Researcher: The target is a transcriptional regulator from Segeticoccus rhizosphaerae: MSAATEGLDSLIHAPARLRIMVTLAGIGADNTLSFARLQQLLDLTAGNRITHLRKLDEGGYVEMAKSRRRGSTETSVHITSAGQAAFDRYRHTLTELLGEA

The starting nanobody, numbered sequentially along the chain, is: QVQLVETGGGLVQAGGSLRLSCAASGSTDSIIAMGWFRQAPGKEREFVATIISFPEVTYYADSVKGRFTISRDNGKNMVYLQMHSLKPEDTAIYYCAAIAMTVGNDPGYVIYWGQGTQVTVSS

In silico complex, binder last:
């Protein structure tokens, strides 16, 4: 059976990036997670996890920002309006793929 | 690889209820959506219901809205179709389906199907 990619957003349709988008969309665009907290929740390992966040940031679906907490600098992440819209379309596309099968 | 097995079909009188179950096994971590479809003799397979679990969102065909409920077990790869107020036109083979993400640097998707379970609604 051949794999197909048509109709699914390639920025979202990857194991790590889908998990990131699920988490950030679940807390909403008005809320952020620290980079450390996100890694803890997703049990992320190795350096390619930062690569996935950078891809989402470069694509405009998340924003990473530095902030001060308890006197130290911490990187935080949140989903953007564009990211939320893209995630909603991704979910809708899944229903269409099943409906057209 | 994912395998889907449907159970719970059978014969029921009009107005009755049945609950279908679909068990997924194998590489189930790759599943991103599941659904139910049906095919009556001589007709094309038609969509019944879909469930996506991030966050949980359900979609239904107009012909079953208000009568059928799709649900899943928390953390398990079991999906259910609770059917109420059954009509003779609901008679069909009911199939479970799943969309799974493929492996690789540029993943795609694959759709898996179960073997089906017969639902027969008598007048």
């Amino acid at each position: 059976m051949s794999a197909a990619t048509e109709g699914l957003d390639s920025l979202i349709h990857a194991p790590a990036r889908l998990r990131i988008m699920v988490t950030l969309a679940g807390i909403g665009a008005d809320n952020t997670l620290s980079f450390a907290r996100l890694q803890q929740l997703l049990d992320l390992t190795a350096g390619n996890r930062i690569t996935h966040l950078r891809k989402l940031d470069e694509g405009g679906y998340v924003e990473m920002a530095k902030s001060r907490r308890r006197g130290s600098t911490e990187t935080s992440v949140h989903i953007t309006s564009a990211g939320q819209a893209a995630f909603d379309r991704y979910r809708h596309t899944l229903t269409e793929l099943l409906g057209e099968a | 690889q994912v395998q889907l097995v449907e159970t719970g079909g059978g014969l029921v009188q009009a107005g009755g209820s049945l609950r279908l179950s679909c068990a997924a096994s194998g590489s189930t971590d790759s599943i991103i959506a599941m659904g139910w479809f049906r095919q009556a003799p001589g007709k094309e397979r038609e969509f019944v219901a879909t469930i996506i679990s991030f966050p949980e969102v359900t979609y239904y065909a107009d012909s079953v809205k208000g009568r059928f409920t799709i649900s899943r077990d928390n953390g398990k790869n079991m999906v259910y179709l609770q059917m109420h107020s059954l009509k003779p036109e609901d008679t069909a083979i009911y199939y479970c389906a799943a969309i799974a993400m493929t492996v690789g640097n540029d993943p795609g998707y694959v759709i898996y199907w179960g073997q089906g379970t017969q639902v027969t609604v008598s007048s």

Modeller: Every structure and binding outcome here is computed rather than measured.

Researcher: The first step is G35->Q/P107->D/Y109->R/V110->I. In CDR3, Y109 pairs backbones with target A4 and lies against T5, L8 and L97, while P107 meets target A14. The other two only graze the target. Is predicted affinity enhanced?

Modeller: No, greatly diminished, and no reliable pose emerges. Putting a charge against two leucines is a plausible cause, though four mutations share the blame.

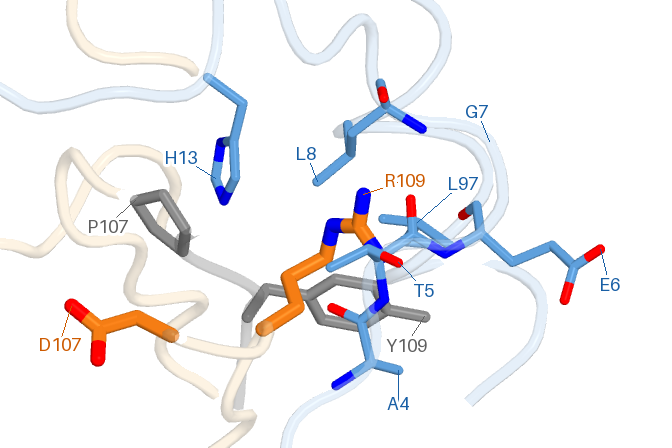
Y109->R/P107->D overlaid on the earlier pose near target A4, L8 and L97, with old side chains gray, new ones orange and target residues blue. The close-ups each come from a single predicted structure, whose polar contacts are dashed; the discussion ignores those that don't recur across predictions.

Researcher: Does P107->T/G108->S disrupt association? P107 touches target A14, and the G108 backbone hydrogen-bonds to target H13.

Modeller: Yes, predicted association is disrupted, and the placement becomes uncertain. Replacing neighbouring proline and glycine residues may alter the loop's turn.

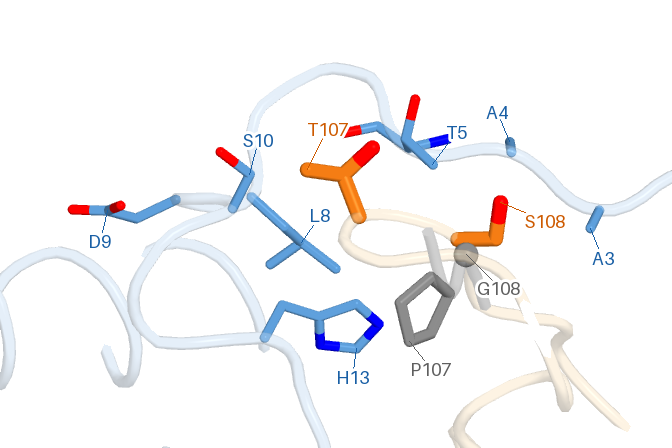
P107->T/G108->S overlaid on the earlier pose near target S10 and H13.

Researcher: Tighter or looser after P55->G/M101->F/V103->S/V110->Y? M101 covers target H13, A14, P15 and L18. P55 brushes target F87 and R91, V110 brushes A3, and V103 has no lasting contact.

Modeller: Neither, really, in the prediction. F101 keeps the same partners and Y110 reaches target M1 and A3, but CDR2 loses contacts with target F87, L94 and L98. Gains and losses may cancel.

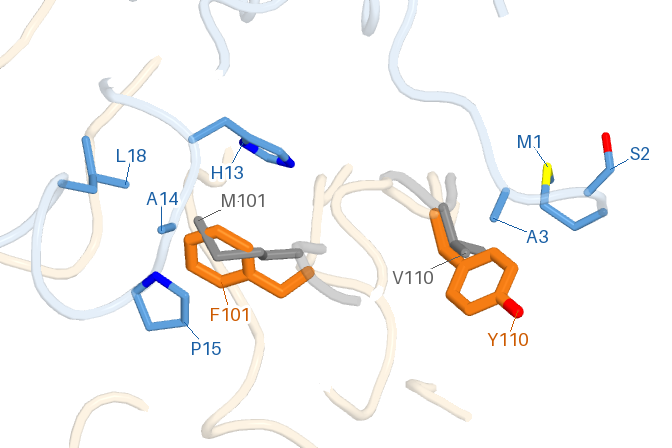
M101->F/V110->Y with target M1, A3, H13, P15 and L18.

Researcher: Any penalty from I32->F/F54->L/P107->A/Y109->G? I32 in CDR1 touches target L94, and F54 in CDR2 sits among target L18, V22, F87, Y90 and R91. P107 and Y109 have their original contacts.

Modeller: Yes, a large predicted penalty, with no dependable pose. Removing two well-embedded aromatic rings probably sacrifices much nonpolar contact, and F32 may crowd its site.

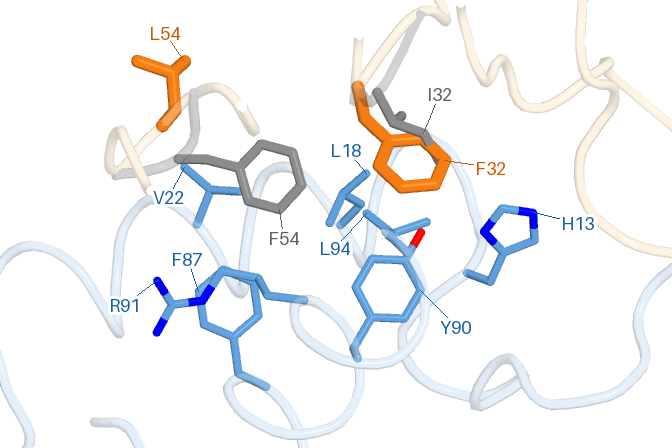
F54->L/I32->F overlaid on the earlier pose near target L18, F87, Y90 and L94.

Researcher: True or false: V57->L/M101->F/P107->T/V110->S would outperform the working design, still our starting sequence. V57 in CDR2 only skims target R91, M101 covers the patch around target P15, P107 meets A14 and V110 brushes A3.

Modeller: True, it is predicted to outperform it, and becomes the working design. L57 rests against target R91 and T95, and the binder's F54 and P55 backbones gain hydrogen bonds to R91. F101 keeps its patch, while T107 and S110 contribute little contact. Leucine's longer reach may help seat CDR2.

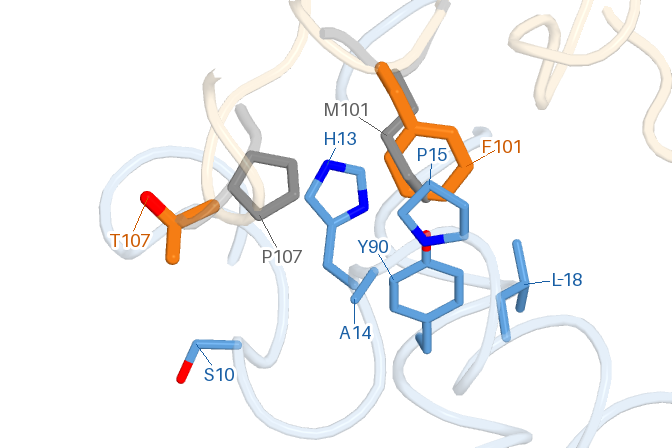
M101->F/P107->T near target S10, H13, P15 and L18.

Researcher: How does binding shift, if at all, with M34->F/P55->G/F101->Y/G108->A? M34 grazes target L98, P55 bonds to R91, F101 covers H13 through L18, and G108 bonds to H13.

Modeller: Predicted binding doesn't shift appreciably. Y101 gains a hydrogen bond to the target A14 backbone but leaves L18, and G55 gives up R91. A108 keeps the H13 bond, as suits an interaction made through backbone.

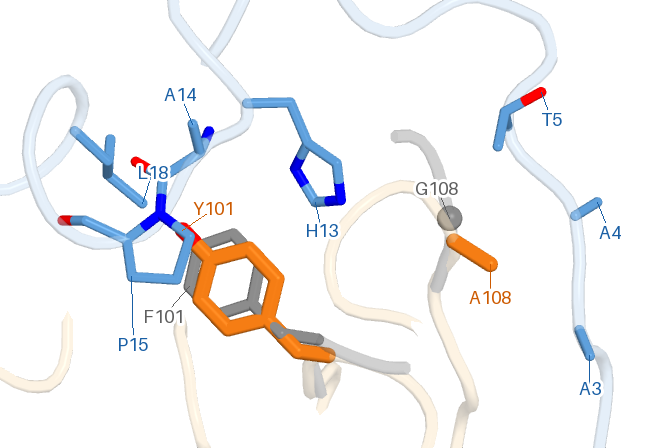
F101->Y/G108->A beside target H13, A14, P15 and L18.

Researcher: Does A33->I/P55->G/D106->S enhance affinity? A33 just reaches target L98, P55 holds R91, and D106 skims H13, A14 and P15.

Modeller: Yes, predicted affinity is enhanced, and all three carry forward. I33 meets target L94, binder I32 moves onto target L18, and S106 settles against P15. A larger hydrophobe by the leucine and an uncharged residue by the proline both seem sensible. G55 also appeared in two ties, so its contribution is unclear.

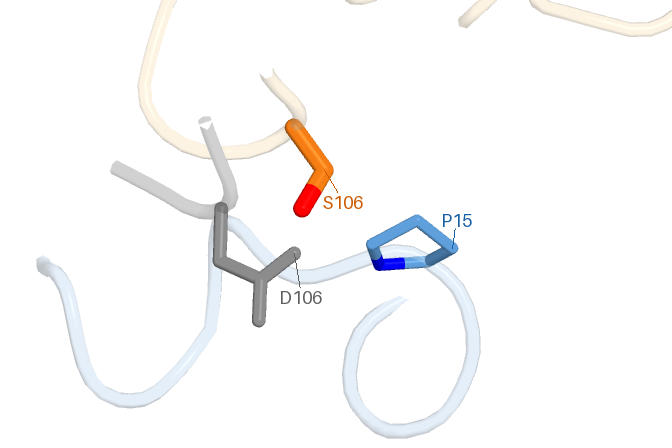
D106->S beside target P15.

Researcher: Does I52->M/E56->D disrupt association? In CDR2, I52 now touches target V22, while E56 has no consistent partner.

Modeller: No, modelled association is essentially unaffected, so neither is kept. M52 adds target F87, and binder Y59 hydrogen-bonds to target R91, but these additions bring no clear benefit.

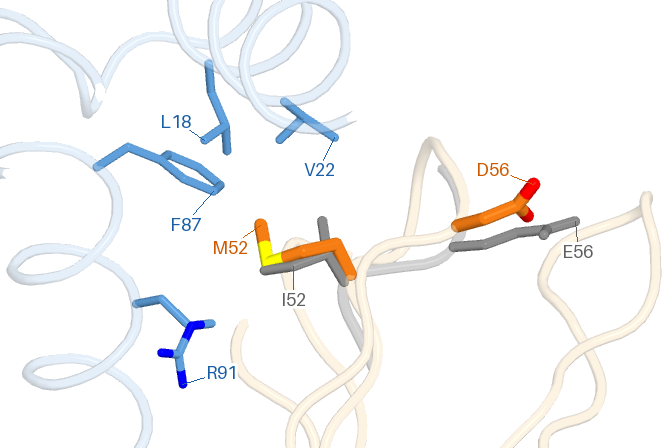
I52->M/E56->D with target L18, V22, F87 and R91.

Researcher: Tighter or looser after I52->M/S53->G/T102->E/G108->S? I52 touches target V22 and G108 bonds to H13. S53 and T102 have no regular contacts.

Modeller: Tighter, as predicted, and this becomes the working design. M52 lies against target F87 and R91, G53 grazes V22, and S108 preserves the H13 bond. M52 didn't help in the previous step, so perhaps glycine lets it settle differently. T107 and S108, unfavorable together earlier, now coexist, which suggests that context matters.

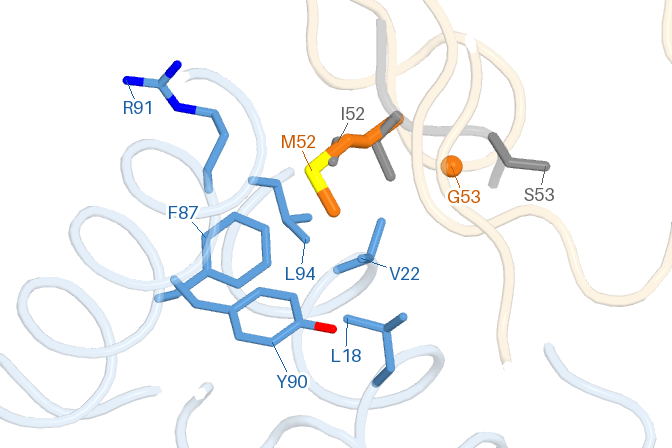
I52->M/S53->G near target V22, F87 and R91.

Researcher: Any penalty from A98->L/I99->M/I111->V in CDR3? Binder A98 skims target L98, I99 contacts target L94, L97 and L98, and I111 touches target L97 and A101.

Modeller: None predicted, and no bonus either. M99 retains all three leucines, while the shorter V111 loses L97. The leucine patch appears to accept another flexible nonpolar side chain.

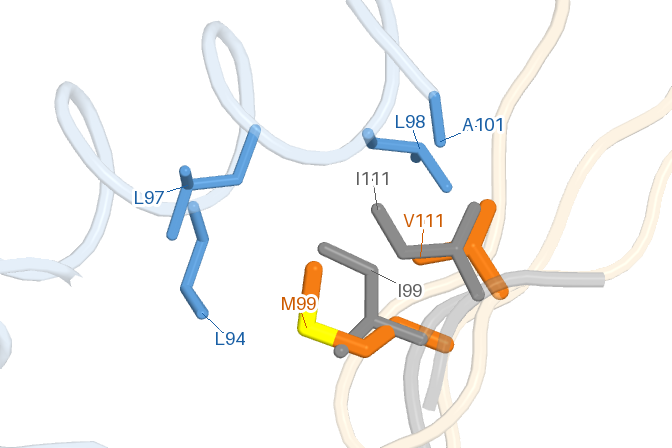
I99->M/I111->V with target L94, L97, L98 and A101.

Researcher: True or false: I32->Y/I33->L/G53->S/Y109->K would outperform the working design. I32 touches target L18, I33 touches L94, G53 grazes V22, and Y109 lies on L8 and L97.

Modeller: False, it is predicted to underperform badly, without a trustworthy pose. Lysine probably suits those leucines poorly, and tyrosine may be too bulky at 32. Neither effect is isolated.

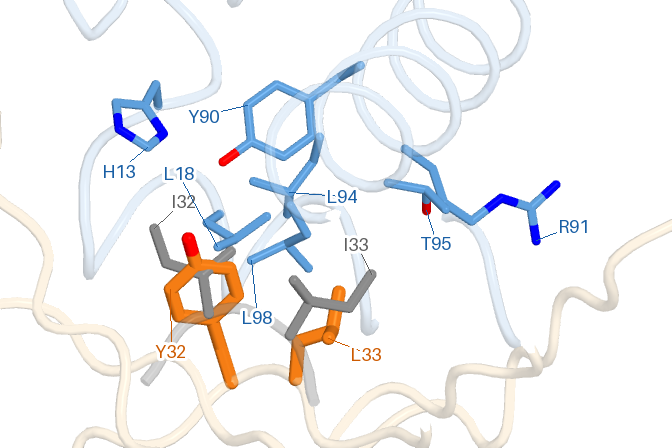
I32->Y/I33->L near target L18, Y90 and L94.

Researcher: How does binding shift with T50->E/L57->D/I99->H/F101->E? T50 brushes target T95, and L57 now contacts V22, A25, G26 and F87. I99 sits on the three target leucines, and F101 on the P15 patch.

Modeller: Predicted binding shifts sharply downward, leaving no credible pose. Three hydrophobic contacts become polar or charged, and shielding such groups from water without partners is likely costly.

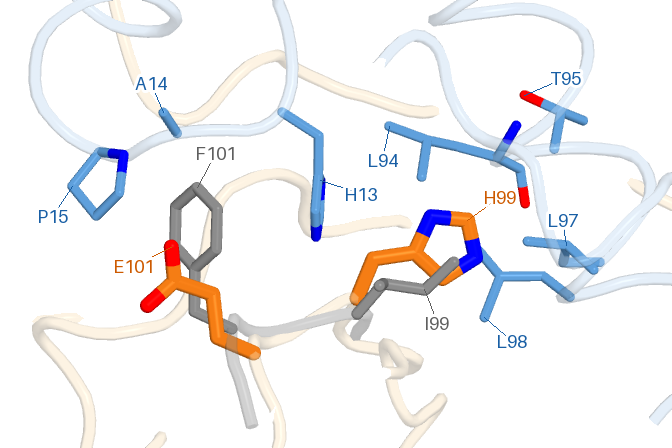
F101->E/I99->H overlaid on the earlier pose near target P15, L94, L97 and L98.

Researcher: Does I32->Y/I33->Q/I99->L/I111->F enhance affinity? These isoleucines cover target L18, L94, L97, L98 and A101 between them.

Modeller: No, computed affinity is greatly diminished, and the pose is unresolved. Every variant with an aromatic at 32 has fared badly, hinting at limited room, although polar Q33 beside target L94 could also be responsible.

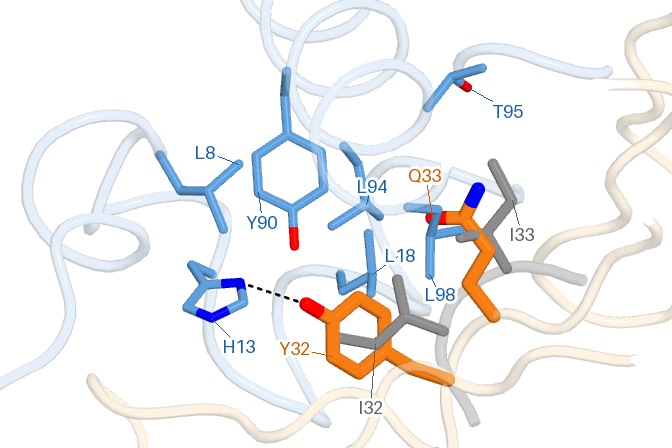
I32->Y/I33->Q near target L18, Y90 and L94.

Researcher: Does M52->F/G53->Y/Y59->F/F101->Y disrupt association? M52 contacts target F87 and R91, G53 grazes V22, Y59 rests on R91, and F101 covers the P15 patch.

Modeller: No, predicted association is about unchanged. F52 adds target V22 and L94, F59 keeps R91, Y53 finds no stable partner, and Y101 again loses L18. CDR2 apparently has room for rings without profiting from them here.

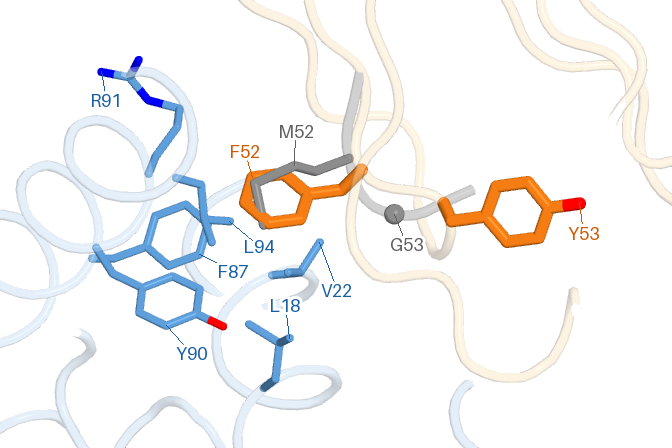
M52->F/G53->Y near target V22, F87, R91 and L94.

Researcher: Tighter or looser after L57->Y/I99->V? L57 contacts target V22, A25, G26 and F87, while I99 spans L94, L97 and L98.

Modeller: Neither, by prediction. Y57 hydrogen-bonds to the target backbone at V22 and G26, while V99 no longer reaches L97. One change may offset the other.

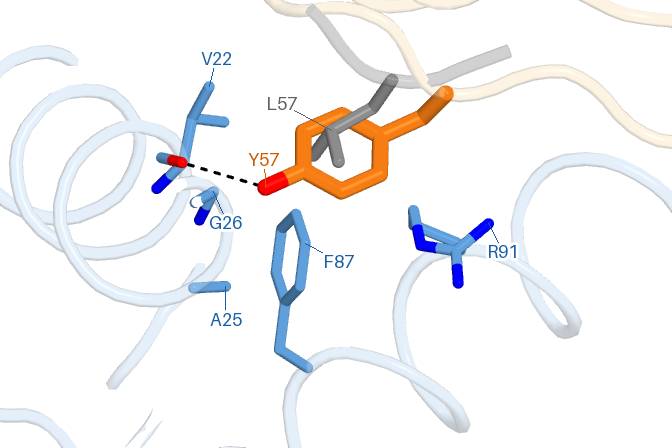
L57->Y with target V22, A25, G26, F87 and R91.

Researcher: Any penalty from G53->E/A97->G/F101->L/I111->V? G53 skims target V22, and binder A97 skims target L98. F101 covers target H13, A14, P15 and L18, and I111 touches L97 and A101.

Modeller: Yes, a heavy predicted penalty. L101 loses target A14 and L18, and V111 loses L97. V111 was tolerated before, so thinner coverage at 101 is a likelier suspect. The added charge at 53 or a more flexible backbone at 97 could matter too.

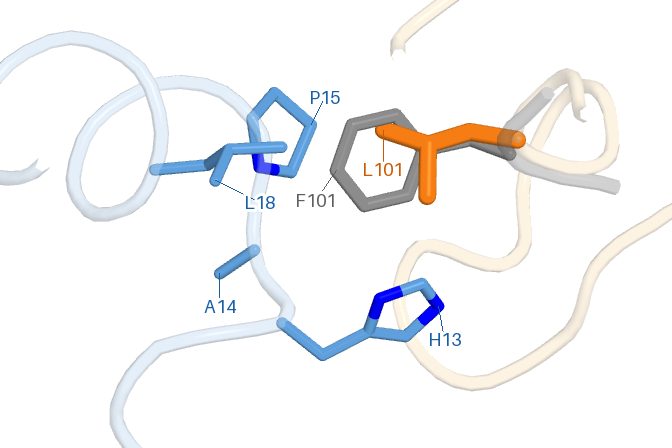
F101->L with target H13, A14, P15 and L18.

Researcher: True or false: M34->I/E56->D would outperform the working design. Neither residue makes sustained contact with the target.

Modeller: True, it is predicted to do better, and both are kept. The new residues also stay off the target, though binder F54 gains target V22. The contacts don't really explain the improvement, which may come from loop positioning.

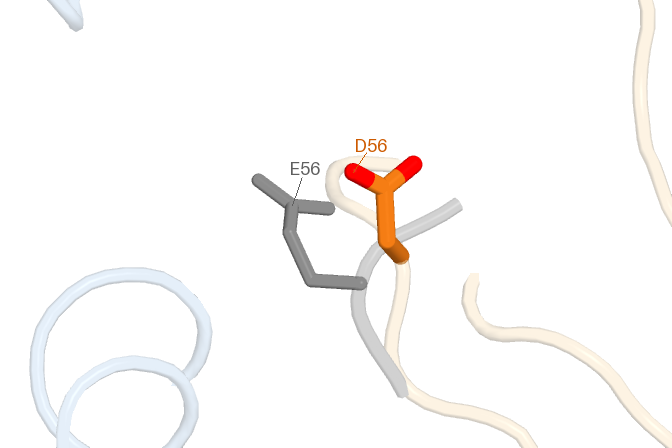
E56->D, with no target residue close enough to be drawn.

Researcher: How does binding shift with L57->K/S108->F/Y109->P? L57 touches target A25, G26 and F87, S108 hydrogen-bonds to M1 and H13, and Y109 lies against A3, E6, L8 and L97.

Modeller: It shifts far downward in the prediction, and the binder moves. K57 only skims the target, F108 touches H13 without the hydrogen bonds, and P109 lands on L18. Binder I32 and I33 lose target L94, and framework F37 loses L98. Removing the tyrosine and constraining the loop plausibly unseats the interface.

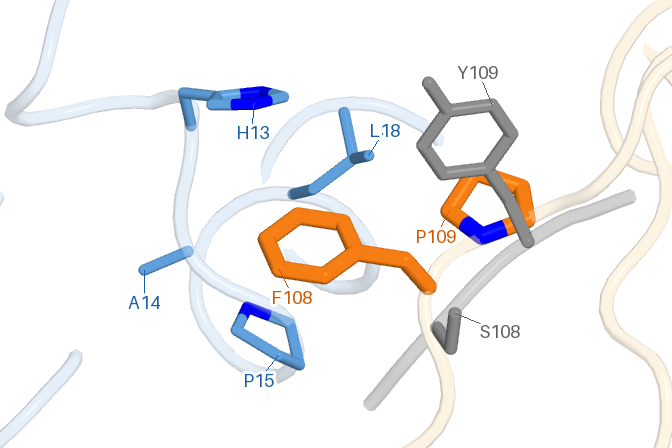
Y109->P/S108->F near target H13, P15 and L18, with the old binder overlaid on the new pose.

Researcher: Which design comes out best overall?

Modeller: The working design after M34->I/E56->D, which has a confidently modelled interface and is predicted to bind far better than the start: QVQLVETGGGLVQAGGSLRLSCAASGSTDSIIIIGWFRQAPGKEREFVATIMGFGDLTYYADSVKGRFTISRDNGKNMVYLQMHSLKPEDTAIYYCAAIAFEVGNSTSYSIYWGQGTQVTVSS

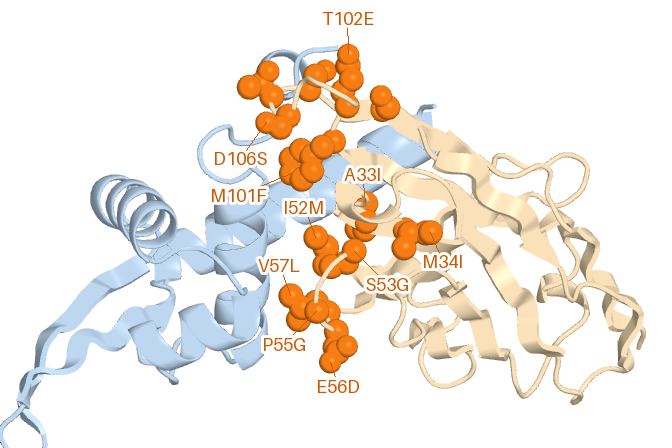
The whole final complex, with the target pale blue, the binder pale orange and side chains that differ from the start as orange spheres.

Researcher: What does this target want from a binder?

Modeller: The predictions favor broad nonpolar coverage of its helices. Binder I33, I99, I111 and framework F37 cover the target's L94, L97 and L98, with I32 bridging to L18. In CDR2, M52, F54 and L57 supply hydrophobic side chains around target V22 and F87, and rings are tolerated at 52 and 57. CDR3 does well with an aromatic at 101 over target H13 through L18, small residues at 106 and 108, a backbone bond from 108 to H13, and tyrosine at 109 against target L8 and L97.

They disfavor replacing Y109, putting aromatics at 32, shrinking 101 to leucine, and placing charges at 57 or 101. Those warnings all come from combined mutations, so blame at any one position remains an inference.